A phenylalanine, set on a strand near an isoleucine and a valine, marked the site on the YmaF family protein from Eubacteriales where a 122-residue nanobody was modelled. Every structure and every effect on binding described here came from computation rather than experiment.

Target sequence: MGNFNAESAGHNNRPIQHVHEVIGSTFIAERCNDPHNHRIAAVSGKAIPFMDSHVHNITFRTDSYDGHYHEFCGTSSPAIPVGDGRHVHFAKAYTSYADGHAHEFRLASLINDPISEC

Starting nanobody: EVQLLESGGGEVQPGGSLRLSCAASGSTYGIYNESWYRQAPGKQREWVSTILSTGNTGYAESVKGRFTISRDNAKNTLYLQMSSLRAEDTAVYYCARSIYYYGGNSAYYDYWGQGTLVTVKP

This is the structural model for those sequences.
């Protein structure tokens, strides 16, 4: 497959297409009456050029706890280089409301090219 | 349901400045990407600037260095500070919001304002 560079992937209107796994946990909500969190596992949308970089849309449904779950739809940060031509993306937001509350979360995606030897 | 209302348009001389505002009402929670677009008579609507939900900003090459996008979360208001205005900046300016980012293509934005006219006299 072709050569890859995180900076090049976000530099023009034709990025090398890829997605990221998005795995994490929400913060605890309902601290006074029912403290709990939820787990997140999803795959991002495709790379979309933004300035000299790119972003990904992220959609997930959390696991269920006590008969409810939460959702999120939104857009990641631009790419954050992590060396070896790879990058991650950051997201910090709140989930949808369910059962009268929402959860804050902070997560980084996994790297964009986990399988390539180069 | 979200309603967007632009203001701050008007007539200005070349080299002048204006600040556009876009007040949102009815919003639940702001995870939106927010953008300014403009449309001159007889032309297609063109992307001007975006502030992502993460706070990162981007500008069309034609306005870079002259326009600044910003947001006041406490007032739920998006701004466009325009300076060094030129005749070619004459257009109706629109604000828009979208949860997902679609590469500046206006077809996919969730909410639009009605627009505010900016006229830069020759």
């Amino acid at each position: 497959m072709g050569n890859f560079n995180a900076e090049s992937a976000g530099h023009n209107n034709r990025p090398i297409q890829h997605v990221h796994e998005v795995i994490g946990s929400t913060f605890i909500a309902e601290r006074c009456n029912d403290p709990h969190n939820h787990r997140i596992a999803a795959v991002s949308g495709k790379a979309i050029p933004f300035m000299d970089s790119h972003v990904h849309n992220i959609t997930f449904r959390t696991d269920s706890y006590d008969g409810h779950y939460h959702e999120f739809c939104g857009t990641s940060s631009p790419a954050i280089p992590v060396g070896d031509g790879r990058h991650v993306h950051f997201a910090k937001a709140y989930t949808s409301y369910a059962d009268g509350h929402a959860h804050e979360f902070r997560l980084a995606s996994l790297i964009n090219d986990p399988i390539s030897e180069c | 349901e979200v309603q967007l209302l632009e203001s701050g348009g008007g007539e200005v001389q070349p080299g002048g400045s204006l600040r556009l505002s876009c007040a949102a009402s009815g919003s639940t929670y702001g995870i939106y990407n927010e953008s300014w677009y403009r449309q001159a008579p007889g032309k297609q609507r063109e992307w001007v600037s975006t502030i992502l939900s993460t706070g990162n900003t981007g500008y069309a090459e034609s306005v870079k260095g002259r326009f600044t996008i910003s947001r006041d979360n406490a007032k739920n208001t998006l701004y466009l500070q325009m300076s060094s205005l030129r005749a070619e900046d004459t257009a109706v300016y629109y604000c828009a919001r979208s949860i997902y980012y679609y590469g500046g293509n206006s077809a996919y934005y969730d909410y639009w304002g009605q627009g505010t006219l900016v006229t830069v006299k020759p």

Residues are numbered sequentially along each chain, without an antibody scheme. That phenylalanine, target Phe50, met the nanobody's CDR2 and CDR3 loops. CDR3 also formed backbone hydrogen bonds to target Asn57 and Thr75, while CDR1 reached Thr75 and Tyr97. The starting nanobody served as the first working design.

## Mutant 1: CDR1 and CDR3

Tyr29→Ser/Ile99→Leu/Tyr100→Phe/Tyr101→Leu altered four contacting residues. Tyr29 had rested on target Tyr97, Ile99 on Cys73, Tyr100 on Asn57, Cys73 and Gly74, and Tyr101 on Ile48, Phe50, Val55 and Thr75. The mutant was expected to be a far weaker binder. It could not be placed reliably on the target, and no single mutation could be blamed.

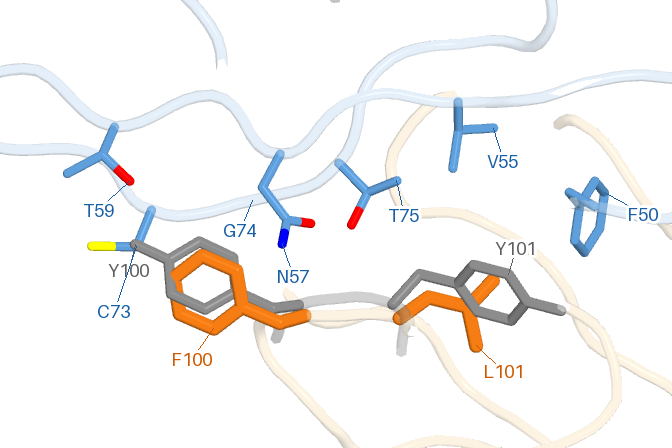
Tyr101→Leu and Tyr100→Phe, with old side chains gray and new ones orange, beside target Phe50, Asn57 and Cys73 in blue. Throughout, dashed lines are the polar contacts of just the one model drawn; the text counts only contacts that most of the models share.

## Mutant 2: CDR2 and CDR3

In Leu52→Tyr/Thr54→Leu/Ile99→Asn/Gly103→Tyr, the original leucine had touched target Phe50 and Pro78, the threonine Ser77, and the isoleucine Cys73, while the glycine grazed Ile48 and Pro49. Much weaker binding was predicted. No dependable pose emerged, perhaps because three enlarged residues crowded the interface.

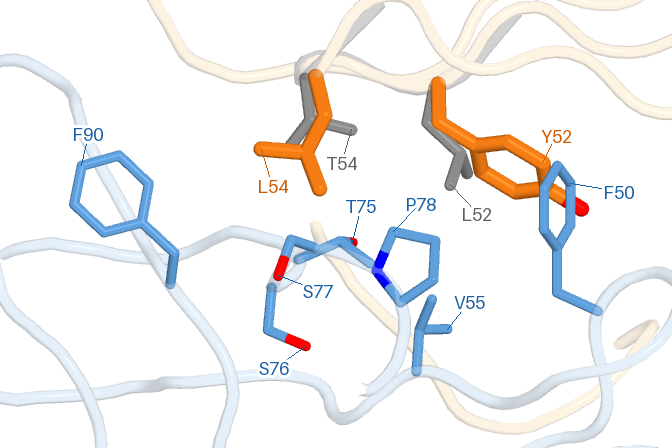
Thr54→Leu and Leu52→Tyr, overlaid on the earlier pose near target Phe50, Ser77 and Pro78.

## Mutant 3: all three loops

Ile31→Leu/Thr57→Gln/Gly58→Thr/Tyr101→Phe removed the hydroxyl from nanobody Tyr101 and changed three peripheral residues. Ile31 had brushed target Ala93, and the other two Phe50 and Met51. This mutant was expected to bind far more weakly. With its placement uncertain, the hydroxyl's role remained unknown.

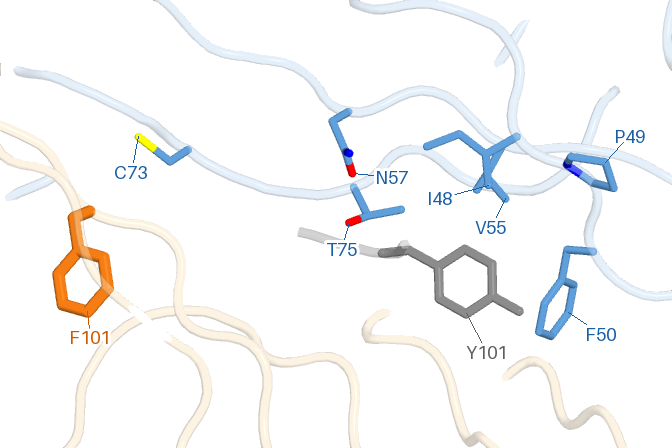
Tyr101→Phe, overlaid on the earlier pose among target Ile48, Phe50 and Val55.

## Mutant 4: position 54

Thr54→Arg replaced a small side chain lying against target Ser77. That alone gave what was expected to be a far weaker binder. No convincing complex formed, suggesting that a long, charged residue fitted poorly beside this target loop.

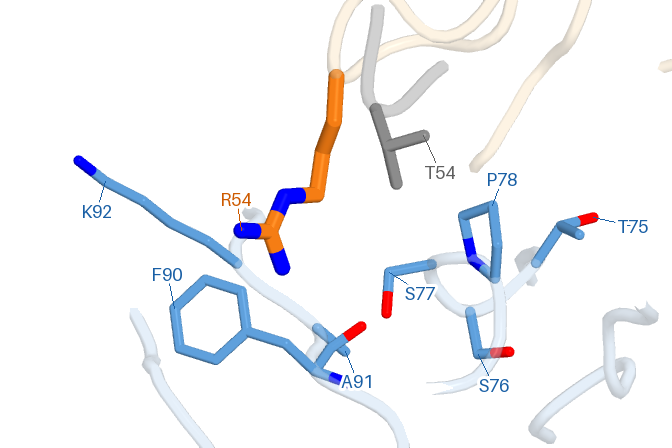
Thr54→Arg, overlaid on the earlier pose near target Ser77, Phe90 and Lys92.

## Mutant 5: position 101

Tyr101→His changed the ring that sat against target Ile48, Phe50, Val55 and Thr75. The prediction was for a much weaker binder. Histidine kept those contacts and added a hydrogen bond to the backbone of target Pro49, although nanobody Leu52 lost its contact with target Pro78. A smaller, more polar ring probably suited this hydrophobic patch poorly, even with the extra bond.

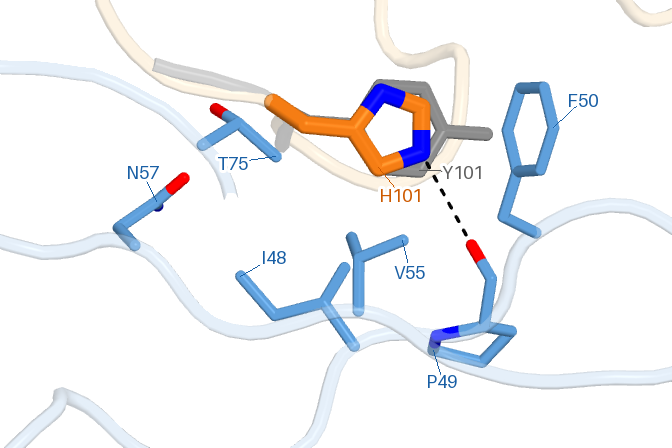
Tyr101→His beside target Ile48, Pro49, Phe50 and Val55.

## Mutant 6: CDR1 and CDR3

Tyr29→Arg/Ile31→Gln/Tyr101→Trp/Tyr102→Arg replaced the tyrosines on target Tyr97 and the hydrophobic patch, along with Ile31 and Tyr102, which had skimmed target Ala93 and Ile48. The mutant was expected to be a stronger binder and became the working design.

Trp101 covered target Ile48, Phe50 and Val55, kept both backbone hydrogen bonds and added a bond to the Pro49 backbone, though it no longer packed against Thr75. Gln31 settled against target Phe72 and Ala93, whereas both arginines made only glancing contact. The indole plausibly helped by combining a broad nonpolar face with a hydrogen-bond donor, but the gain belonged to the four mutations together.

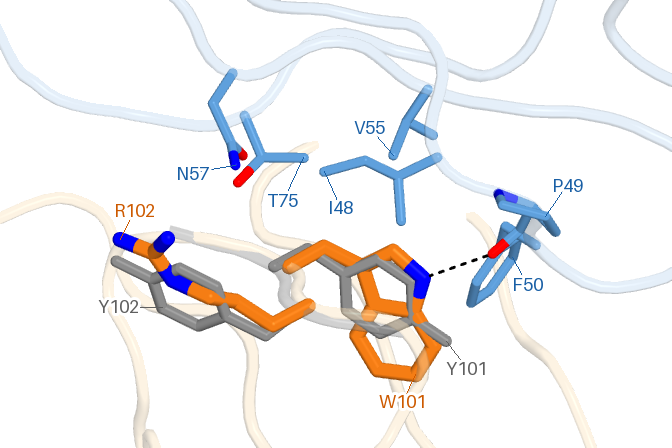
Tyr101→Trp and Tyr102→Arg near target Ile48, Pro49 and Phe50.

## Mutant 7: CDR1 and CDR2

Next came Asn33→Leu/Leu52→Ile/Asn56→Ile/Tyr59→Val. Asn33 had hydrogen-bonded to target Thr75, Leu52 and Asn56 had shared target Pro78, and Tyr59 had grazed target Met51. Binding was expected to be far weaker. The pose was unresolved, but leucine's inability to replace the asparagine's hydrogen bond may have contributed.

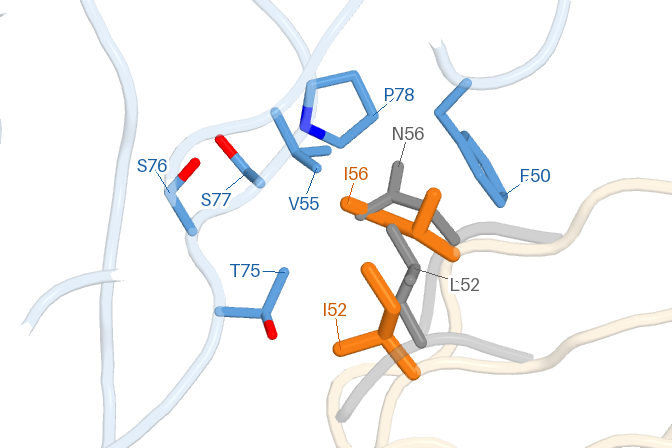
Leu52→Ile and Asn56→Ile, overlaid on the earlier pose near target Phe50 and Pro78.

## Mutant 8: position 101

Trp101→Thr took the indole away from target Ile48, Phe50 and Val55. A weaker binder was expected. Threonine still reached Ile48 and Val55 and bonded to Thr75, but lost Phe50 and the Pro49 bond, which supported a role for the large ring. New contacts from nanobody Ser53 and Thr54 to target Thr75 and Ser76 may have cushioned the loss.

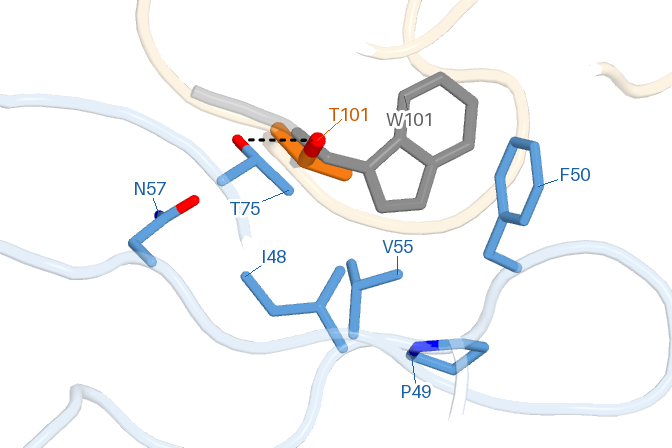
Trp101→Thr among target Ile48, Phe50, Val55 and Thr75.

## Mutant 9: all three loops

Arg29→Lys/Asn33→Pro/Thr54→His/Tyr100→Phe changed residues that had, respectively, brushed target Tyr97, bonded to Thr75, touched Ser77, and covered Asn57, Cys73 and Gly74. The result was expected to be a much weaker binder.

His54 made extensive contacts, including target Phe90 and Lys92, and CDR1 gained others. However, Pro33 and Ile99 lost their positions' bonds to target Thr75, Ile99 and Phe100 left Cys73, and Trp101 lost its Pro49 bond. Added contacts elsewhere apparently could not repay a disturbed CDR3.

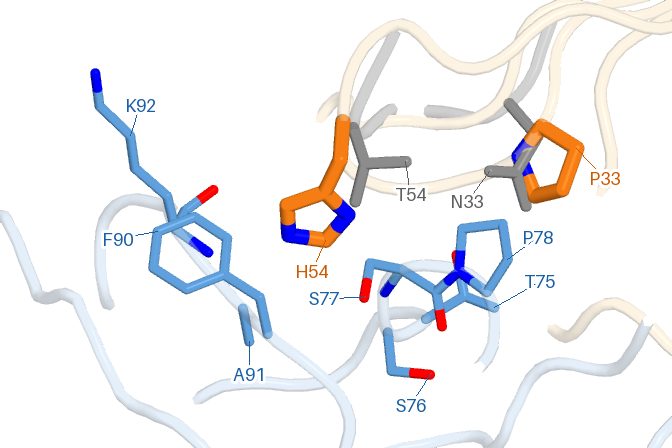
Thr54→His and Asn33→Pro near target Thr75, Ser77, Phe90 and Lys92.

## Mutant 10: CDR2 and CDR3

Leu52→Phe/Asn56→Trp/Tyr100→Ser/Gly103→Val enlarged both residues on target Pro78, removed the ring over Cys73 and Gly74, and added a side chain near Ile48. Predicted binding fell steeply. No pose was trustworthy, leaving crowding in CDR2 and lost packing in CDR3 as possible causes.

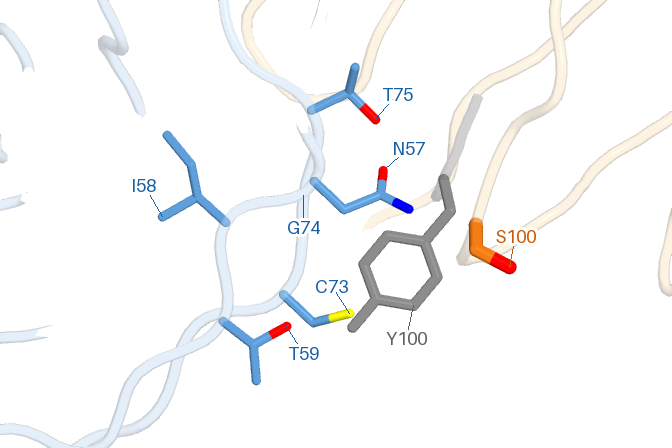
Tyr100→Ser beside target Asn57, Thr59, Cys73 and Gly74.

## Mutant 11: position 100

Tyr100→Phe, now alone, deleted the hydroxyl from a residue that had hydrogen-bonded to target Thr59. This mutant was expected to be a stronger binder and was carried forward as the working design. The bond disappeared, but the ring stayed on target Asn57, Cys73 and Gly74. Perhaps the hydroxyl had cost more to strip of water than its bond returned. In mutants 1 and 9, accompanying mutations had hidden any such benefit.

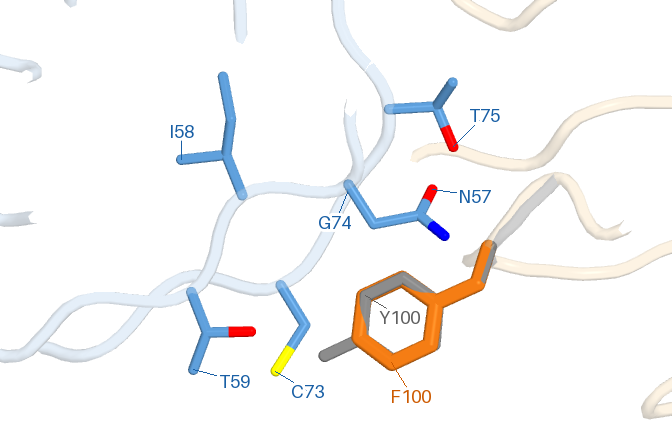
Tyr100→Phe with target Asn57, Thr59, Cys73 and Gly74.

## Mutant 12: position 29

Arg29→Ser shortened a side chain that, in the new working design, leaned on target Tyr97. Expected binding was essentially unchanged, and arginine was retained. Serine made no lasting contact with the target, so the Tyr97 interaction seemed to contribute little.

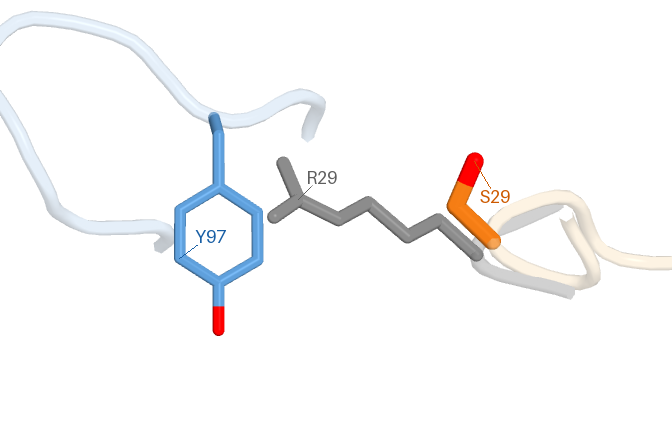
Arg29→Ser beside target Tyr97.

## Mutant 13: CDR2 and CDR3

Leu52→Ile/Thr54→Asn/Thr57→Ile/Trp101→Met altered the CDR2 face next to target Phe50, Met51, Ser77 and Pro78, and replaced the indole on the hydrophobic patch. A far weaker binder was predicted. The CDR2 contacts persisted and methionine covered the patch, but without the hydrogen bonds to target Pro49 and Thr75. Losing these and the rigid ring was a plausible, though unisolated, cause.

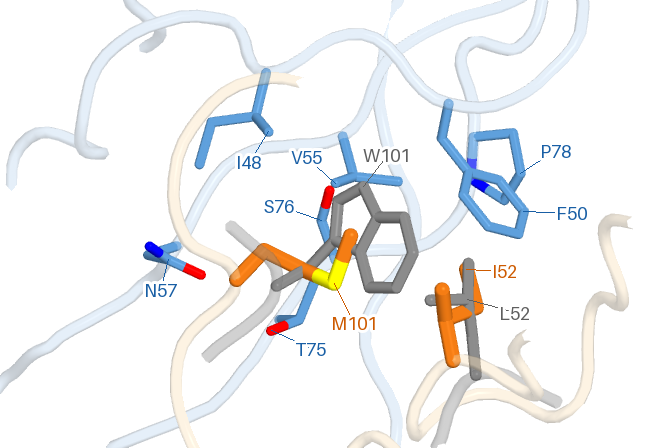
Trp101→Met and Leu52→Ile near target Ile48, Phe50, Val55 and Pro78.

## Mutant 14: CDR2 and CDR3

In Leu52→Tyr/Thr54→Leu/Ile99→Thr/Phe100→Glu, the first pair had touched target Phe50, Pro78 and Ser77, and the second pair had shared Cys73. The mutant was expected to bind much more weakly. It found no reliable position, possibly because polar and charged groups had replaced nonpolar ones over the cysteine.

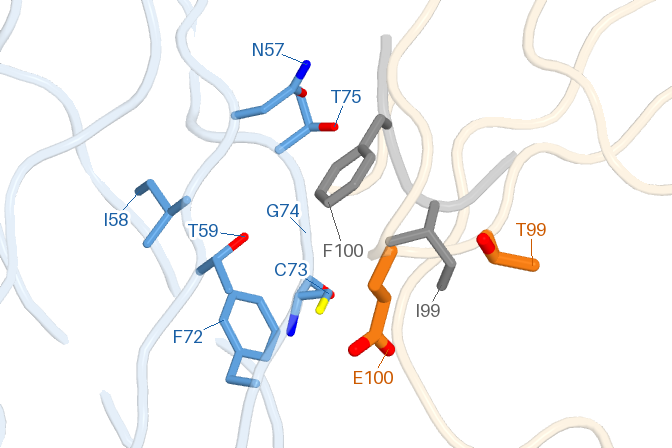
Phe100→Glu and Ile99→Thr, overlaid on the earlier pose near target Asn57, Cys73 and Gly74.

## Mutant 15: position 100

Phe100→His exchanged the ring lying across target Asn57, Cys73 and Gly74. It was expected to give a weaker binder. Histidine kept Asn57 and Gly74 but lost Cys73, and nanobody Arg29 came off target Tyr97. Like the comparison with tyrosine, this suggested a preference for a nonpolar ring.

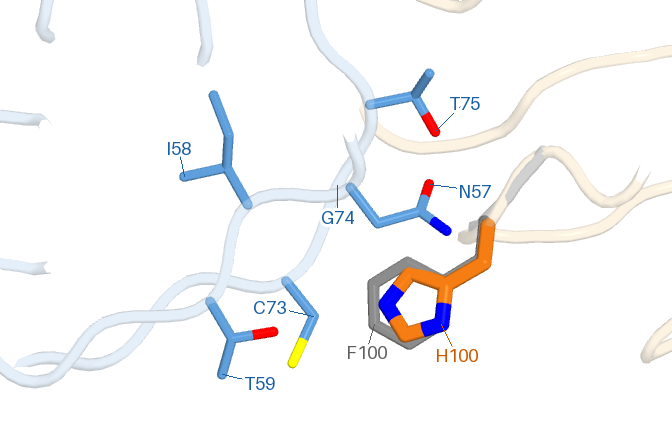
Phe100→His beside target Asn57, Cys73 and Gly74.

## Mutant 16: position 50

Nanobody Thr50→Val swapped a hydroxyl for a methyl group on a residue touching target Phe50. Weaker binding was expected. Valine held that contact and nanobody Trp47 gained target Met51, but Leu52 lost target Pro78. The hydroxyl may have helped position CDR2, although the contacts did not show how.

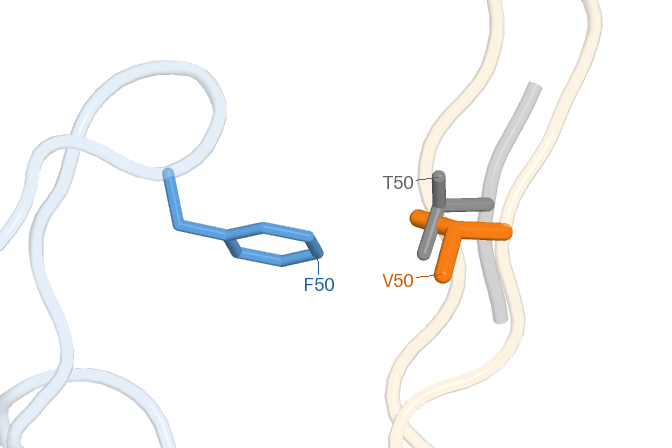
Nanobody Thr50→Val against target Phe50.

## Mutant 17: position 58

Gly58→Gln added a side chain where the nanobody had only skimmed target Phe50 and Met51. The mutant was expected to be a far weaker binder. Like mutant 3, which also replaced this glycine, it had no credible pose. The position may have lacked room, or required a backbone shape that glycine adopts easily.

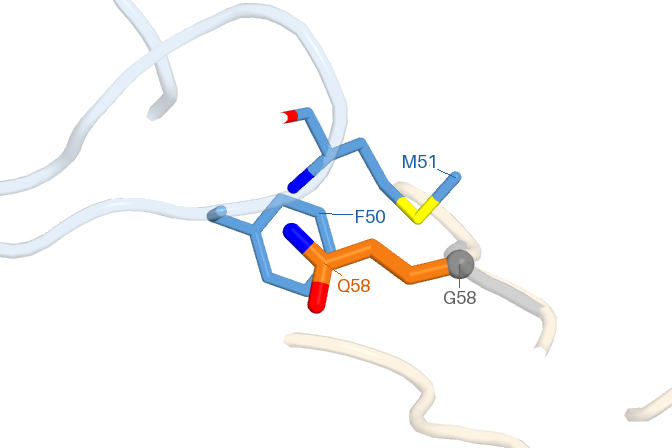
Gly58→Gln, overlaid on the earlier pose near target Phe50 and Met51.

## What the predictions favored

The best design overall was mutant 11, carrying Tyr29→Arg/Ile31→Gln/Tyr100→Phe/Tyr101→Trp/Tyr102→Arg. Its interface was modelled with confidence, and it was expected to be a stronger binder than the starting nanobody.

Final sequence: EVQLLESGGGEVQPGGSLRLSCAASGSTRGQYNESWYRQAPGKQREWVSTILSTGNTGYAESVKGRFTISRDNAKNTLYLQMSSLRAEDTAVYYCARSIFWRGGNSAYYDYWGQGTLVTVKP

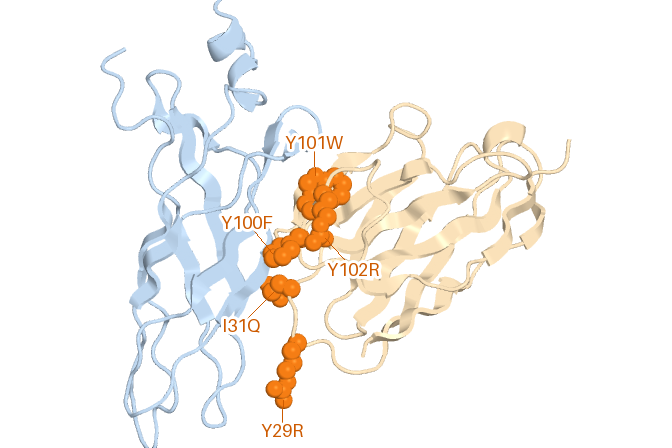
The final complex, with the target pale blue, the nanobody pale orange and the mutated side chains as orange spheres.

The predictions favored an interface built around CDR3. They preferred tryptophan at nanobody position 101, covering target Ile48, Phe50 and Val55 while bonding to Pro49, and phenylalanine at 100, across target Asn57, Cys73 and Gly74. Smaller or more polar residues fared worse at both. The favored designs also kept Ile99 and Asn33 bonded to target Thr75, and Leu52 and Asn56 on target Pro78, though none of these was tested alone.

In CDR2, the predictions favored the small residues Thr50, Thr54 and Gly58, while position 29 in CDR1 accepted serine as readily as arginine. They argued against long side chains at 54 and 58, and against gaining peripheral contacts at the expense of CDR3's packing and backbone hydrogen bonds.